# Side-chain changes in an antibody Fv modelled against a ThiS family protein

The Fv covers a mostly β-strand surface of the ThiS family protein from Ruegeria arenilitoris, together with adjoining loops and helical residues. Aromatic and methionine side chains lie here beside several glutamates and arginines. All structures and outcomes below come from computation, and none has been checked by experiment.

Target sequence: MVEVHLWSGLRSLTGGREVVEIQAETTGELLRELVRLHPQLQAPIDAGVSVAVNGRIIAAGLSEPIPEGAEVYLMQRLRGG

Starting Fv: VH: QVQLVQSGAEVKKPGSSVKVSCKASGGTFSINHLSWVRQAPGQGLEWMGWIIAMIDSENYAQKFQGRVIITADESSNTAYMELNSLKSEDTAVYYCAKSGYRPKSGGRSYSIKALGIWGQGTMVTVSS VL: DIVLTQTPLSLPVSLGDQASISCRSSQSHVDSSGNDLLHWYLQKPGQSPKLLIYKASNRFSGVPDRFSGSGSGTDFTLKISRVEAEDLGVYFCSQSDKNRRVTFGAGTKLELK

Modelled complex:
Amino acid sequence: MVEVHLWSGLRSLTGGREVVEIQAETTGELLRELVRLHPQLQAPIDAGVSVAVNGRIIAAGLSEPIPEGAEVYLMQRLRGG
Amino acid sequence: QVQLVQSGAEVKKPGSSVKVSCKASGGTFSINHLSWVRQAPGQGLEWMGWIIAMIDSENYAQKFQGRVIITADESSNTAYMELNSLKSEDTAVYYCAKSGYRPKSGGRSYSIKALGIWGQGTMVTVSS
Amino acid sequence: DIVLTQTPLSLPVSLGDQASISCRSSQSHVDSSGNDLLHWYLQKPGQSPKLLIYKASNRFSGVPDRFSGSGSGTDFTLKISRVEAEDLGVYFCSQSDKNRRVTFGAGTKLELK
């Protein structure tokens, strides 16, 4: 299980959850599981996201490993930076 | 290591607003939660809210919802807490505090999910 | 909403005594790994609070081994095996929920008899 922290604009799409718990071993699995559990996240994820895993920003890639118990932060790619 | 330095003491009139700054130095500012906590004279600690600057995520304690605004400027490594419609009971020391982290073998770190780094505090006095 | 009840609110001691402070939470909160999100802070007079124990039993960096935390679920204890002068001050327990909203206990003042 990992904790995924969502930006404020996503809370209405997860029933008010700011942190969601996901079982995933890679960034690709994480995004797929996020949408499986919270289907309304599909549109924001399709618009472009990056992830930060335990303080390391992963600019791209769907096969990057996620350690067990990691803290993951979902970032809006369109923010620029 | 990360240090948090806050702006100086302020004296305010009831009905006005205060904006306290919290500048981080010596490390990564924005990756995890930065909280604001206040303490009235002779009283305990009261959590006001947090921000995760990197993802523009904020959360406020119910007591302060609608009166507190927590923001950050990543370019200056500074967080802000603005408290509006001040009353005499808002007289307190206001602290910023950051979630701590624990280094792990292999150069990675993870959040300890507790407030490991605290600013020096900013006294805000509300009196007529 | 979390309610934390600390006992005692005042704890007079002599230097060298063992001290024990209780924190009871109205709710159990754990992280995704099952760790209790219950922490202990010390605030010395005129200073900012400092973290002592995180996740119930883990000493933070630089904290002497005379401090220990124990408990799980809703009942937690902080112990100081031999009180030193630098340990005097107010001890707060704290708990966060799954959204990382934070609650503090009312505090326990550790003071000389």

Binder residues are marked HC (heavy chain) or LC (light chain); unmarked residues belong to the target. Numbering is sequential along each chain. Each trial is compared with the parent sequence, the best design up to that point.

## Trial 1: LC Asn99Tyr

LC Asn99Tyr is disfavored by the calculation. In CDR-L3, the asparagine lies against Glu18 and hydrogen-bonds to its backbone. The tyrosine cannot be placed reliably, and its bulk may suit this loop contact poorly.

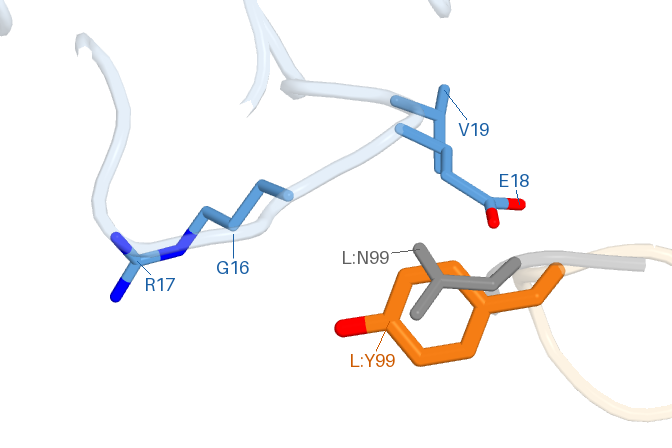
LC Asn99Tyr beside target Gly16, Arg17, Glu18 and Val19, with the old side chain gray, the new one orange and target residues blue. Here and below, any dashes link polar atoms that lie close in one sampled model; the text follows the consensus of the predictions, so the two can differ.

## Trial 2: LC Arg100His

LC Arg100His is predicted to destabilize the complex. The CDR-L3 arginine forms a salt bridge with Glu71. The shorter, mostly neutral histidine may fail to reach this carboxylate, although its modelled position is uncertain.

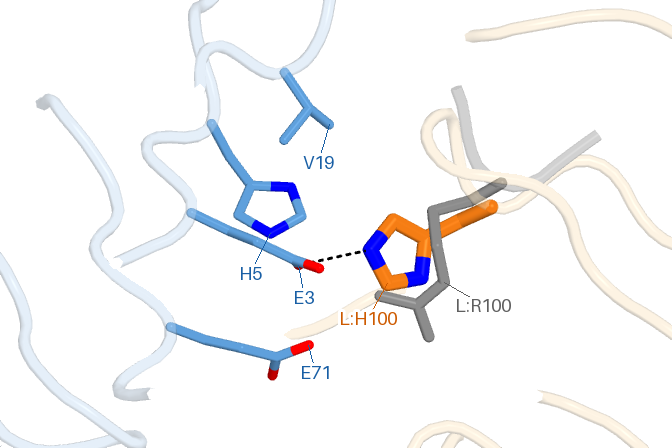
LC Arg100His with target Glu3, His5, Val19 and Glu71.

## Trial 3: HC Tyr110His

With HC Tyr110His, the modelled interaction gets weaker. This CDR-H3 tyrosine only grazes Asn54, and the variant yields no dependable binding geometry. So marginal a contact does not explain the loss.

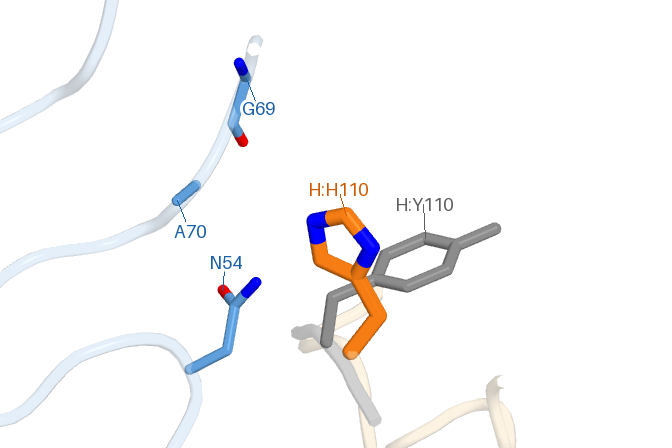
HC Tyr110His, laid onto the parent's pose, with target Asn54, Gly69 and Ala70.

## Trial 4: HC Lys113Arg + LC Asn99His + LC Arg100Tyr

HC Lys113Arg + LC Asn99His + LC Arg100Tyr is favored by the calculation and becomes the parent sequence. LC Tyr100 trades the Glu71 salt bridge for hydrogen bonds to Glu3 and Glu71, and rests against both residues and His5. HC Arg113, in CDR-H3, keeps the Glu3 salt bridge but leaves Glu71, while LC His99 hydrogen-bonds to Glu18.

Nearby, HC Tyr101 gains contacts with Asn54, Gly55 and Glu71, whereas HC Asn59 loses its hold on Glu18. Tyrosine plausibly suits these strands by offering both a flat ring and a hydrogen-bond donor, but no single change is isolated.

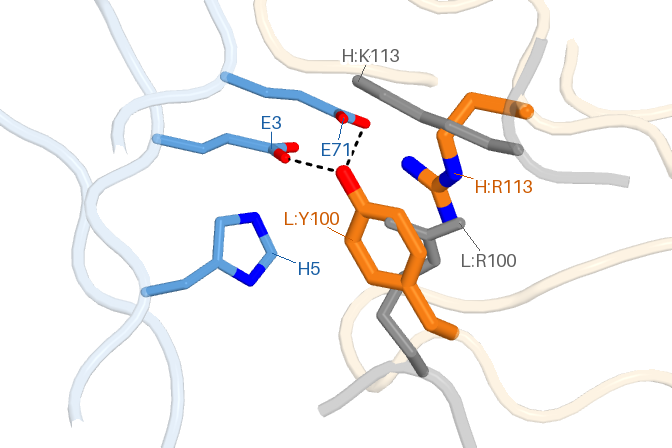
LC Arg100Tyr and HC Lys113Arg with target Glu3, His5 and Glu71.

## Trial 5: HC Thr28Asn + HC Ile55Leu + LC Ser33Leu

HC Thr28Asn + HC Ile55Leu + LC Ser33Leu is predicted to stabilize the complex and is carried forward. In CDR-H2, HC Leu55 keeps the isoleucine's contacts with His5, Trp7 and Met75, gives up Leu6 and Tyr73, and adds a main-chain hydrogen bond with Ser8. In CDR-L1, LC Leu33 covers Glu68 and Gly69, where serine only brushed Gly69.

HC position 28 has no persistent contact before or after. The leucines are therefore the likelier contributors, though their effects cannot be separated.

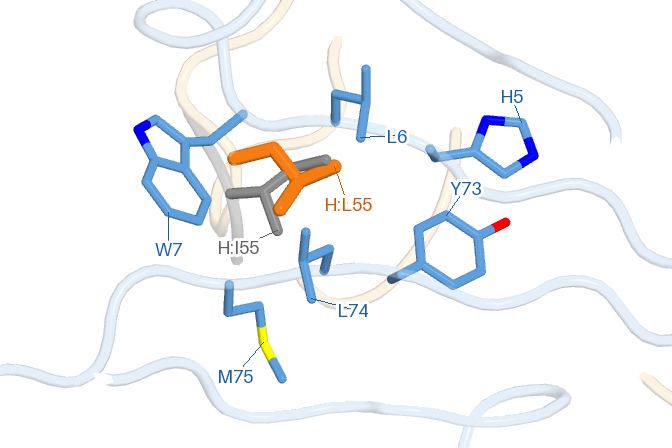
HC Ile55Leu with target His5, Leu6, Trp7, Tyr73, Leu74 and Met75.

## Trial 6: HC Ile52Leu + LC Leu33Phe + LC His99Gln

HC Ile52Leu + LC Leu33Phe + LC His99Gln leaves the modelled interaction essentially unchanged, and the parent sequence is kept. HC Leu52, in CDR-H2, still meets Tyr73. LC Phe33 leaves Glu68 and spreads over Met1, Val2, Glu3 and Gly69. LC Gln99 lacks the histidine's hydrogen bond to Glu18, and HC Ser57 loses its bond to Arg11. Added packing may be offset by lost polar contacts.

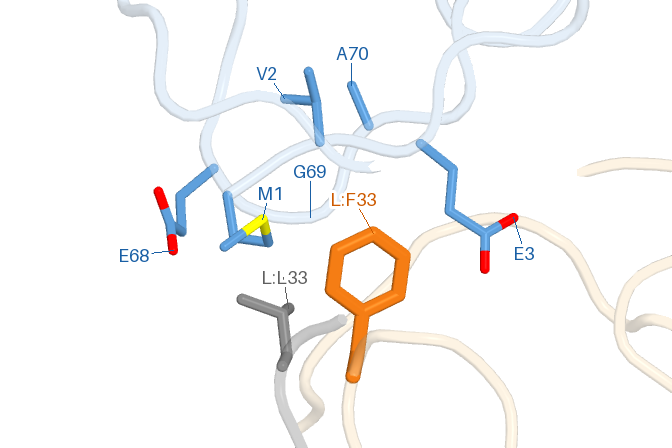
LC Leu33Phe with target Met1, Val2, Glu3, Glu68, Gly69 and Ala70.

## Trial 7: HC Ile52Met + HC Ser109Gln + HC Arg113Lys

HC Ile52Met + HC Ser109Gln + HC Arg113Lys is strongly disfavored by the calculation. HC Met52 retains Tyr73, and HC Lys113 bridges Glu71 as well as Glu3. However, HC Gln109 in CDR-H3 loses the serine's backbone hydrogen bond to Asn54, and LC Tyr100 loses its bond to Glu3. Extra salt bridges, including one from LC Lys98 to Glu21, apparently do not compensate.

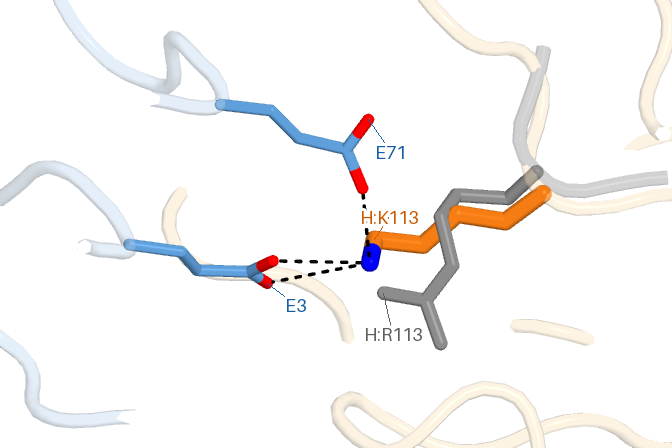
HC Arg113Lys with target Glu3 and Glu71.

## Trial 8: HC Ile52Val + HC Asn59Val + HC Tyr101His

The modelled interaction weakens with HC Ile52Val + HC Asn59Val + HC Tyr101His. HC Val52 still contacts Tyr73, and HC Val59 sits more closely on Glu18. HC Tyr101 lies against Asn54, Gly55 and Glu71 and hydrogen-bonds to Glu71 and Tyr73, whereas histidine only skims Asn54 and Glu71. Its shorter reach probably contributes to the loss.

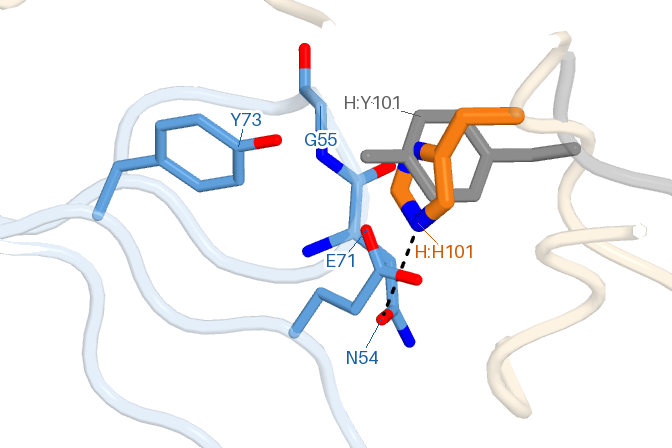
HC Tyr101His with target Asn54, Gly55, Glu71 and Tyr73.

## Trial 9: HC His33Arg

HC His33Arg is predicted to destabilize this complex. The CDR-H1 histidine has only glancing contact with His5 and Tyr73, while arginine hydrogen-bonds to His5 and forms a salt bridge with Glu71. Meanwhile, HC Ile31 leaves Ala52, and Tyr73 loses its contact with HC Asn32 and its hydrogen bond with HC Tyr101. In this parent sequence, accommodating arginine may cost more than it returns.

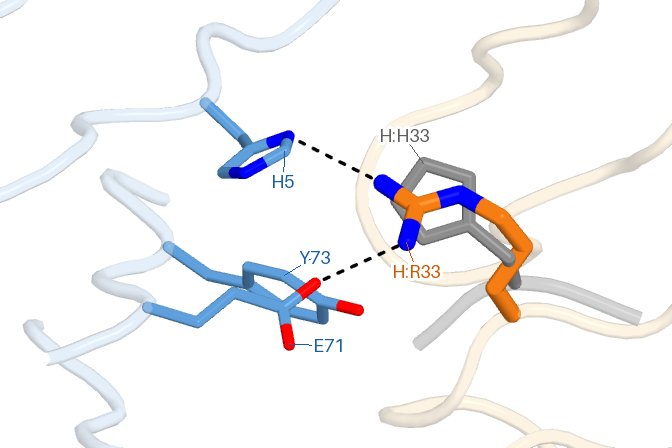
HC His33Arg with target His5, Glu71 and Tyr73.

## Trial 10: HC Asn59Asp + HC Tyr101Ser + LC Tyr100Gln

With HC Asn59Asp + HC Tyr101Ser + LC Tyr100Gln, the modelled interaction gets much weaker. Both tyrosines that bond to Glu71 are removed, and a negative charge replaces an asparagine close to Glu18. Lost ring packing and charge repulsion are plausible causes, but the variant's pose is too uncertain to distinguish them.

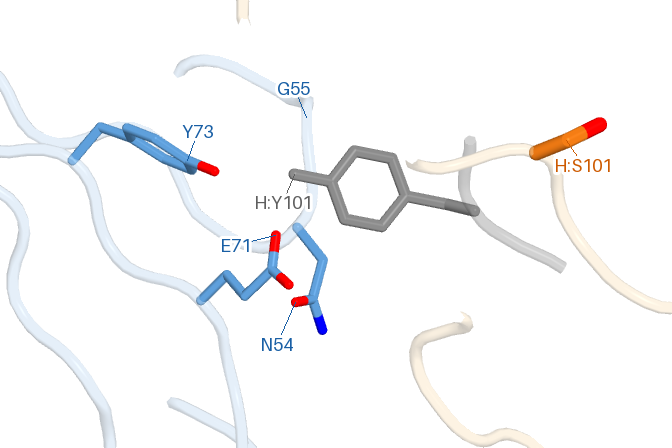
HC Tyr101Ser, laid onto the parent's pose, with target Asn54, Gly55, Glu71 and Tyr73.

## Trial 11: HC His33Thr

The calculation disfavors HC His33Thr. Threonine makes no lasting target contact, and HC Asn32 leaves Tyr73. Although HC Ile31, Ile52 and Asn59 gain contacts, the small side chain may leave the space beside His5 and Tyr73 underfilled.

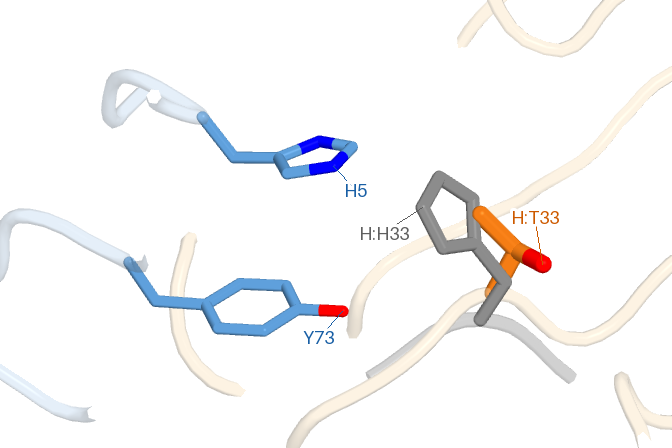
HC His33Thr with target His5 and Tyr73.

## Trial 12: HC Ile52Val

HC Ile52Val alone is predicted to destabilize the complex. Valine still meets Tyr73, but HC Ile31 leaves Ala52, and Tyr73 loses its interactions with HC Asn32 and Tyr101. Removing one methylene seems to disturb the surrounding fit, despite added packing by HC Leu55. This change may also account for some of the loss in trial 8.

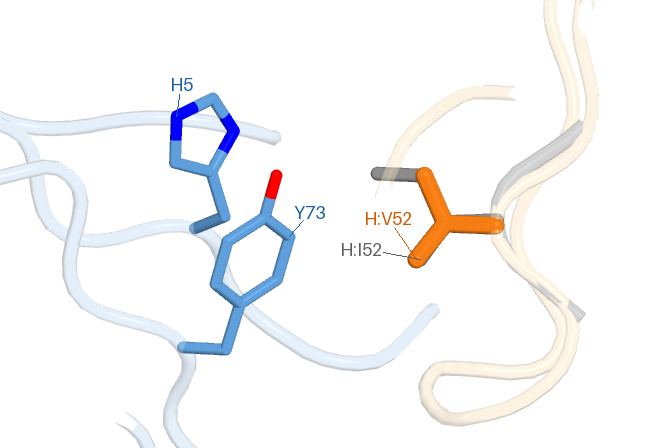
HC Ile52Val with target His5 and Tyr73.

## Trial 13: HC Leu55Met + HC Asp56Gly + HC Glu58Gln

HC Leu55Met + HC Asp56Gly + HC Glu58Gln is predicted to destabilize the complex substantially. In the parent sequence, this CDR-H2 segment covers His5, Trp7 and Met75 and makes backbone hydrogen bonds with Ser8 and Arg11. The variant cannot be positioned with confidence. Glycine and methionine may make the segment too flexible to hold these contacts.

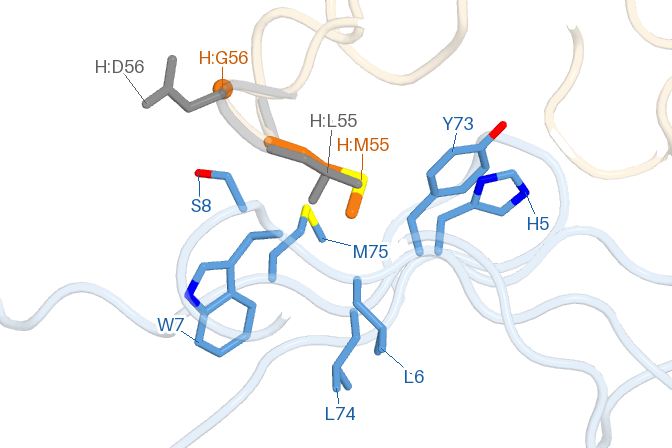
HC Leu55Met and HC Asp56Gly with target His5, Leu6, Trp7, Ser8, Tyr73, Leu74 and Met75.

## Trial 14: HC Leu55Met + LC His99Asn + LC Tyr100Arg

The calculation strongly disfavors HC Leu55Met + LC His99Asn + LC Tyr100Arg. The LC changes restore starting residues, removing the tyrosine that bonds to Glu3 and Glu71, and no reliable pose emerges. HC Met55 is shared with trial 13, which casts suspicion on it, but it is not tested alone.

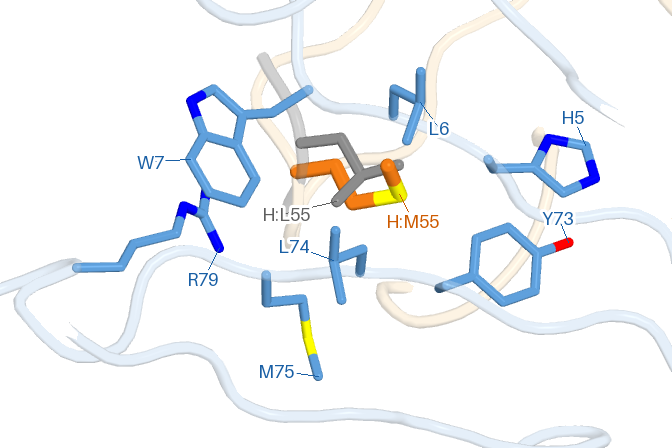
HC Leu55Met with target His5, Leu6, Trp7, Tyr73, Leu74, Met75 and Arg79.

## Trial 15: HC Leu55Arg

HC Leu55Arg makes the modelled interaction far weaker. Leucine occupies the largely nonpolar patch formed by His5, Trp7 and Met75, whereas the arginine variant has no well-defined placement. A long, charged side chain probably fits poorly here and is costly to bury.

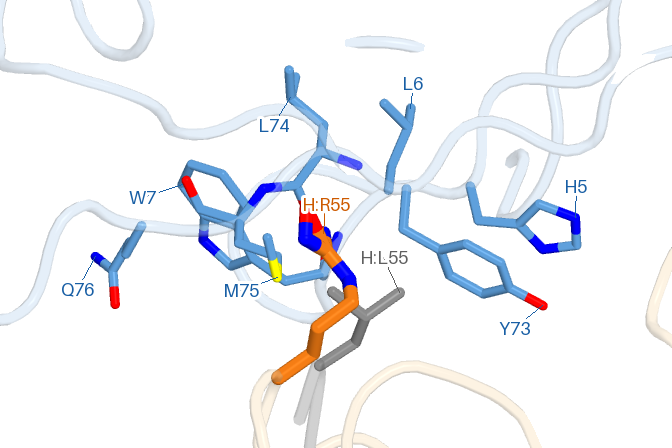
HC Leu55Arg with target His5, Leu6, Trp7, Tyr73, Leu74, Met75 and Gln76.

## Trial 16: HC Met54Ala + HC Ser109Thr + HC Tyr110His

HC Met54Ala + HC Ser109Thr + HC Tyr110His strengthens the modelled interaction and becomes the parent sequence. In CDR-H2, HC Ala54 keeps the Met75 contact and gains a backbone hydrogen bond to Arg79, perhaps because a smaller residue lets the loop approach. HC Thr109 preserves the backbone bond to Asn54, and HC Ile31 gains Tyr73.

HC His110 makes only fleeting contact with Asn54. It is disfavored alone in trial 3, so it may simply be tolerated here.

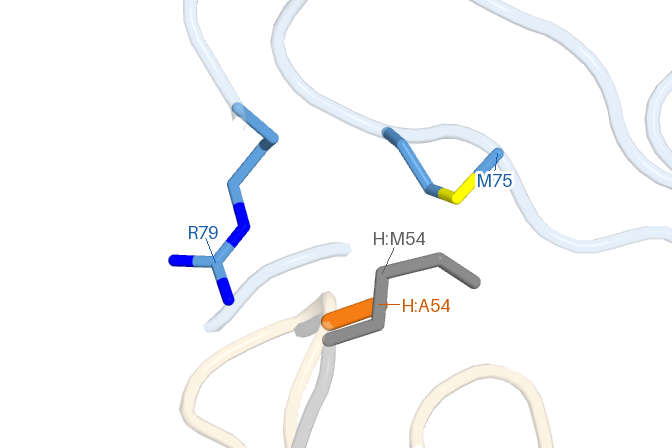
HC Met54Ala with target Met75 and Arg79.

## Trial 17: HC His33Arg

On this parent sequence, HC His33Arg is favored by the calculation and is retained. Arginine again replaces glancing contacts with a salt bridge to Glu71, but this time HC Ile31 stays on Ala52. HC Ile31 also shifts from Ile57 to Met75, HC Leu55 shifts from Met75 to Tyr73, and HC Asp56 gains a hydrogen bond to Ser8.

The parents in trials 9 and 17 differ only by the changes of trial 16. These may let the loops accommodate arginine, although the responsible change is not identified.

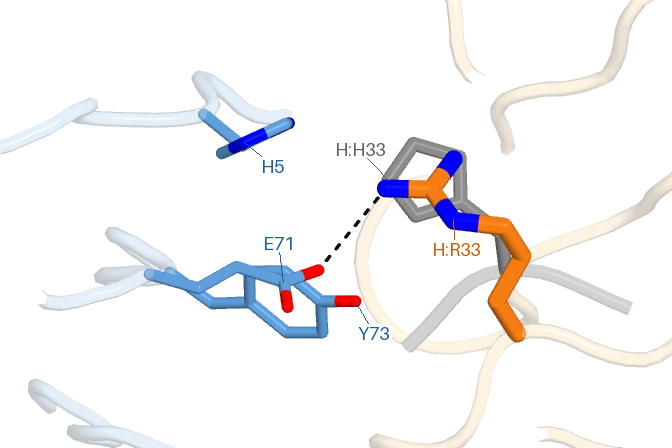
HC His33Arg with target His5, Glu71 and Tyr73.

## The resulting design and what the target favors

The best design combines the changes from trials 4, 5, 16 and 17. The calculation favors it over the start by a wide margin and models its interface with confidence.

Final Fv: VH: QVQLVQSGAEVKKPGSSVKVSCKASGGNFSINRLSWVRQAPGQGLEWMGWIIAALDSENYAQKFQGRVIITADESSNTAYMELNSLKSEDTAVYYCAKSGYRPKSGGRTHSIRALGIWGQGTMVTVSS VL: DIVLTQTPLSLPVSLGDQASISCRSSQSHVDSLGNDLLHWYLQKPGQSPKLLIYKASNRFSGVPDRFSGSGSGTDFTLKISRVEAEDLGVYFCSQSDKHYRVTFGAGTKLELK

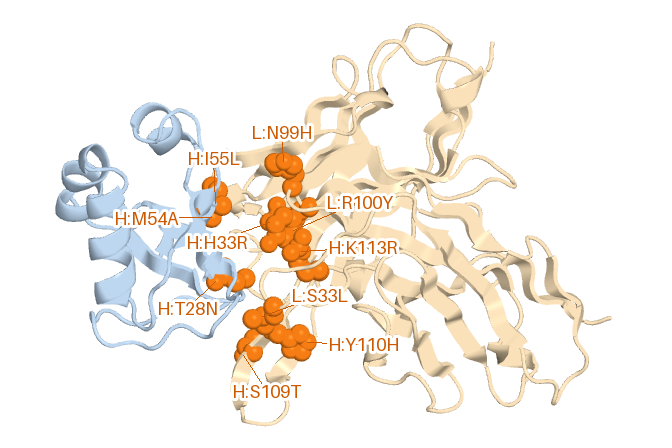
The whole final complex, with the target pale blue, the binder pale orange and side chains that differ from the start as orange spheres.

The predictions favor compact nonpolar side chains over His5, Trp7, Ala52, Tyr73 and Met75, supplied by HC Ile31, Ile52, Ala54 and Leu55. Around Glu3 and Glu71, they favor tyrosines that both pack and hydrogen-bond, at LC 100 and HC 101. HC Arg33 adds a salt bridge to Glu71, with a benefit that depends on the surrounding sequence.

At the edges, the favored design hydrogen-bonds to Ser8, Arg11 and Arg79 through CDR-H2, and to Asn54 through the HC Thr109 backbone. Framework HC Glu74 pairs with Arg79, and LC Leu33 covers Glu68 and Gly69.

The calculations argue against arginine at HC 55, valine at HC 52 and threonine at HC 33 and, in the starting sequence, tyrosine at LC 99 or histidine at LC 100. Less directly, they argue against methionine at HC 55 and smaller residues at HC 101. New salt bridges are best avoided where they displace neighboring packing and hydrogen bonds.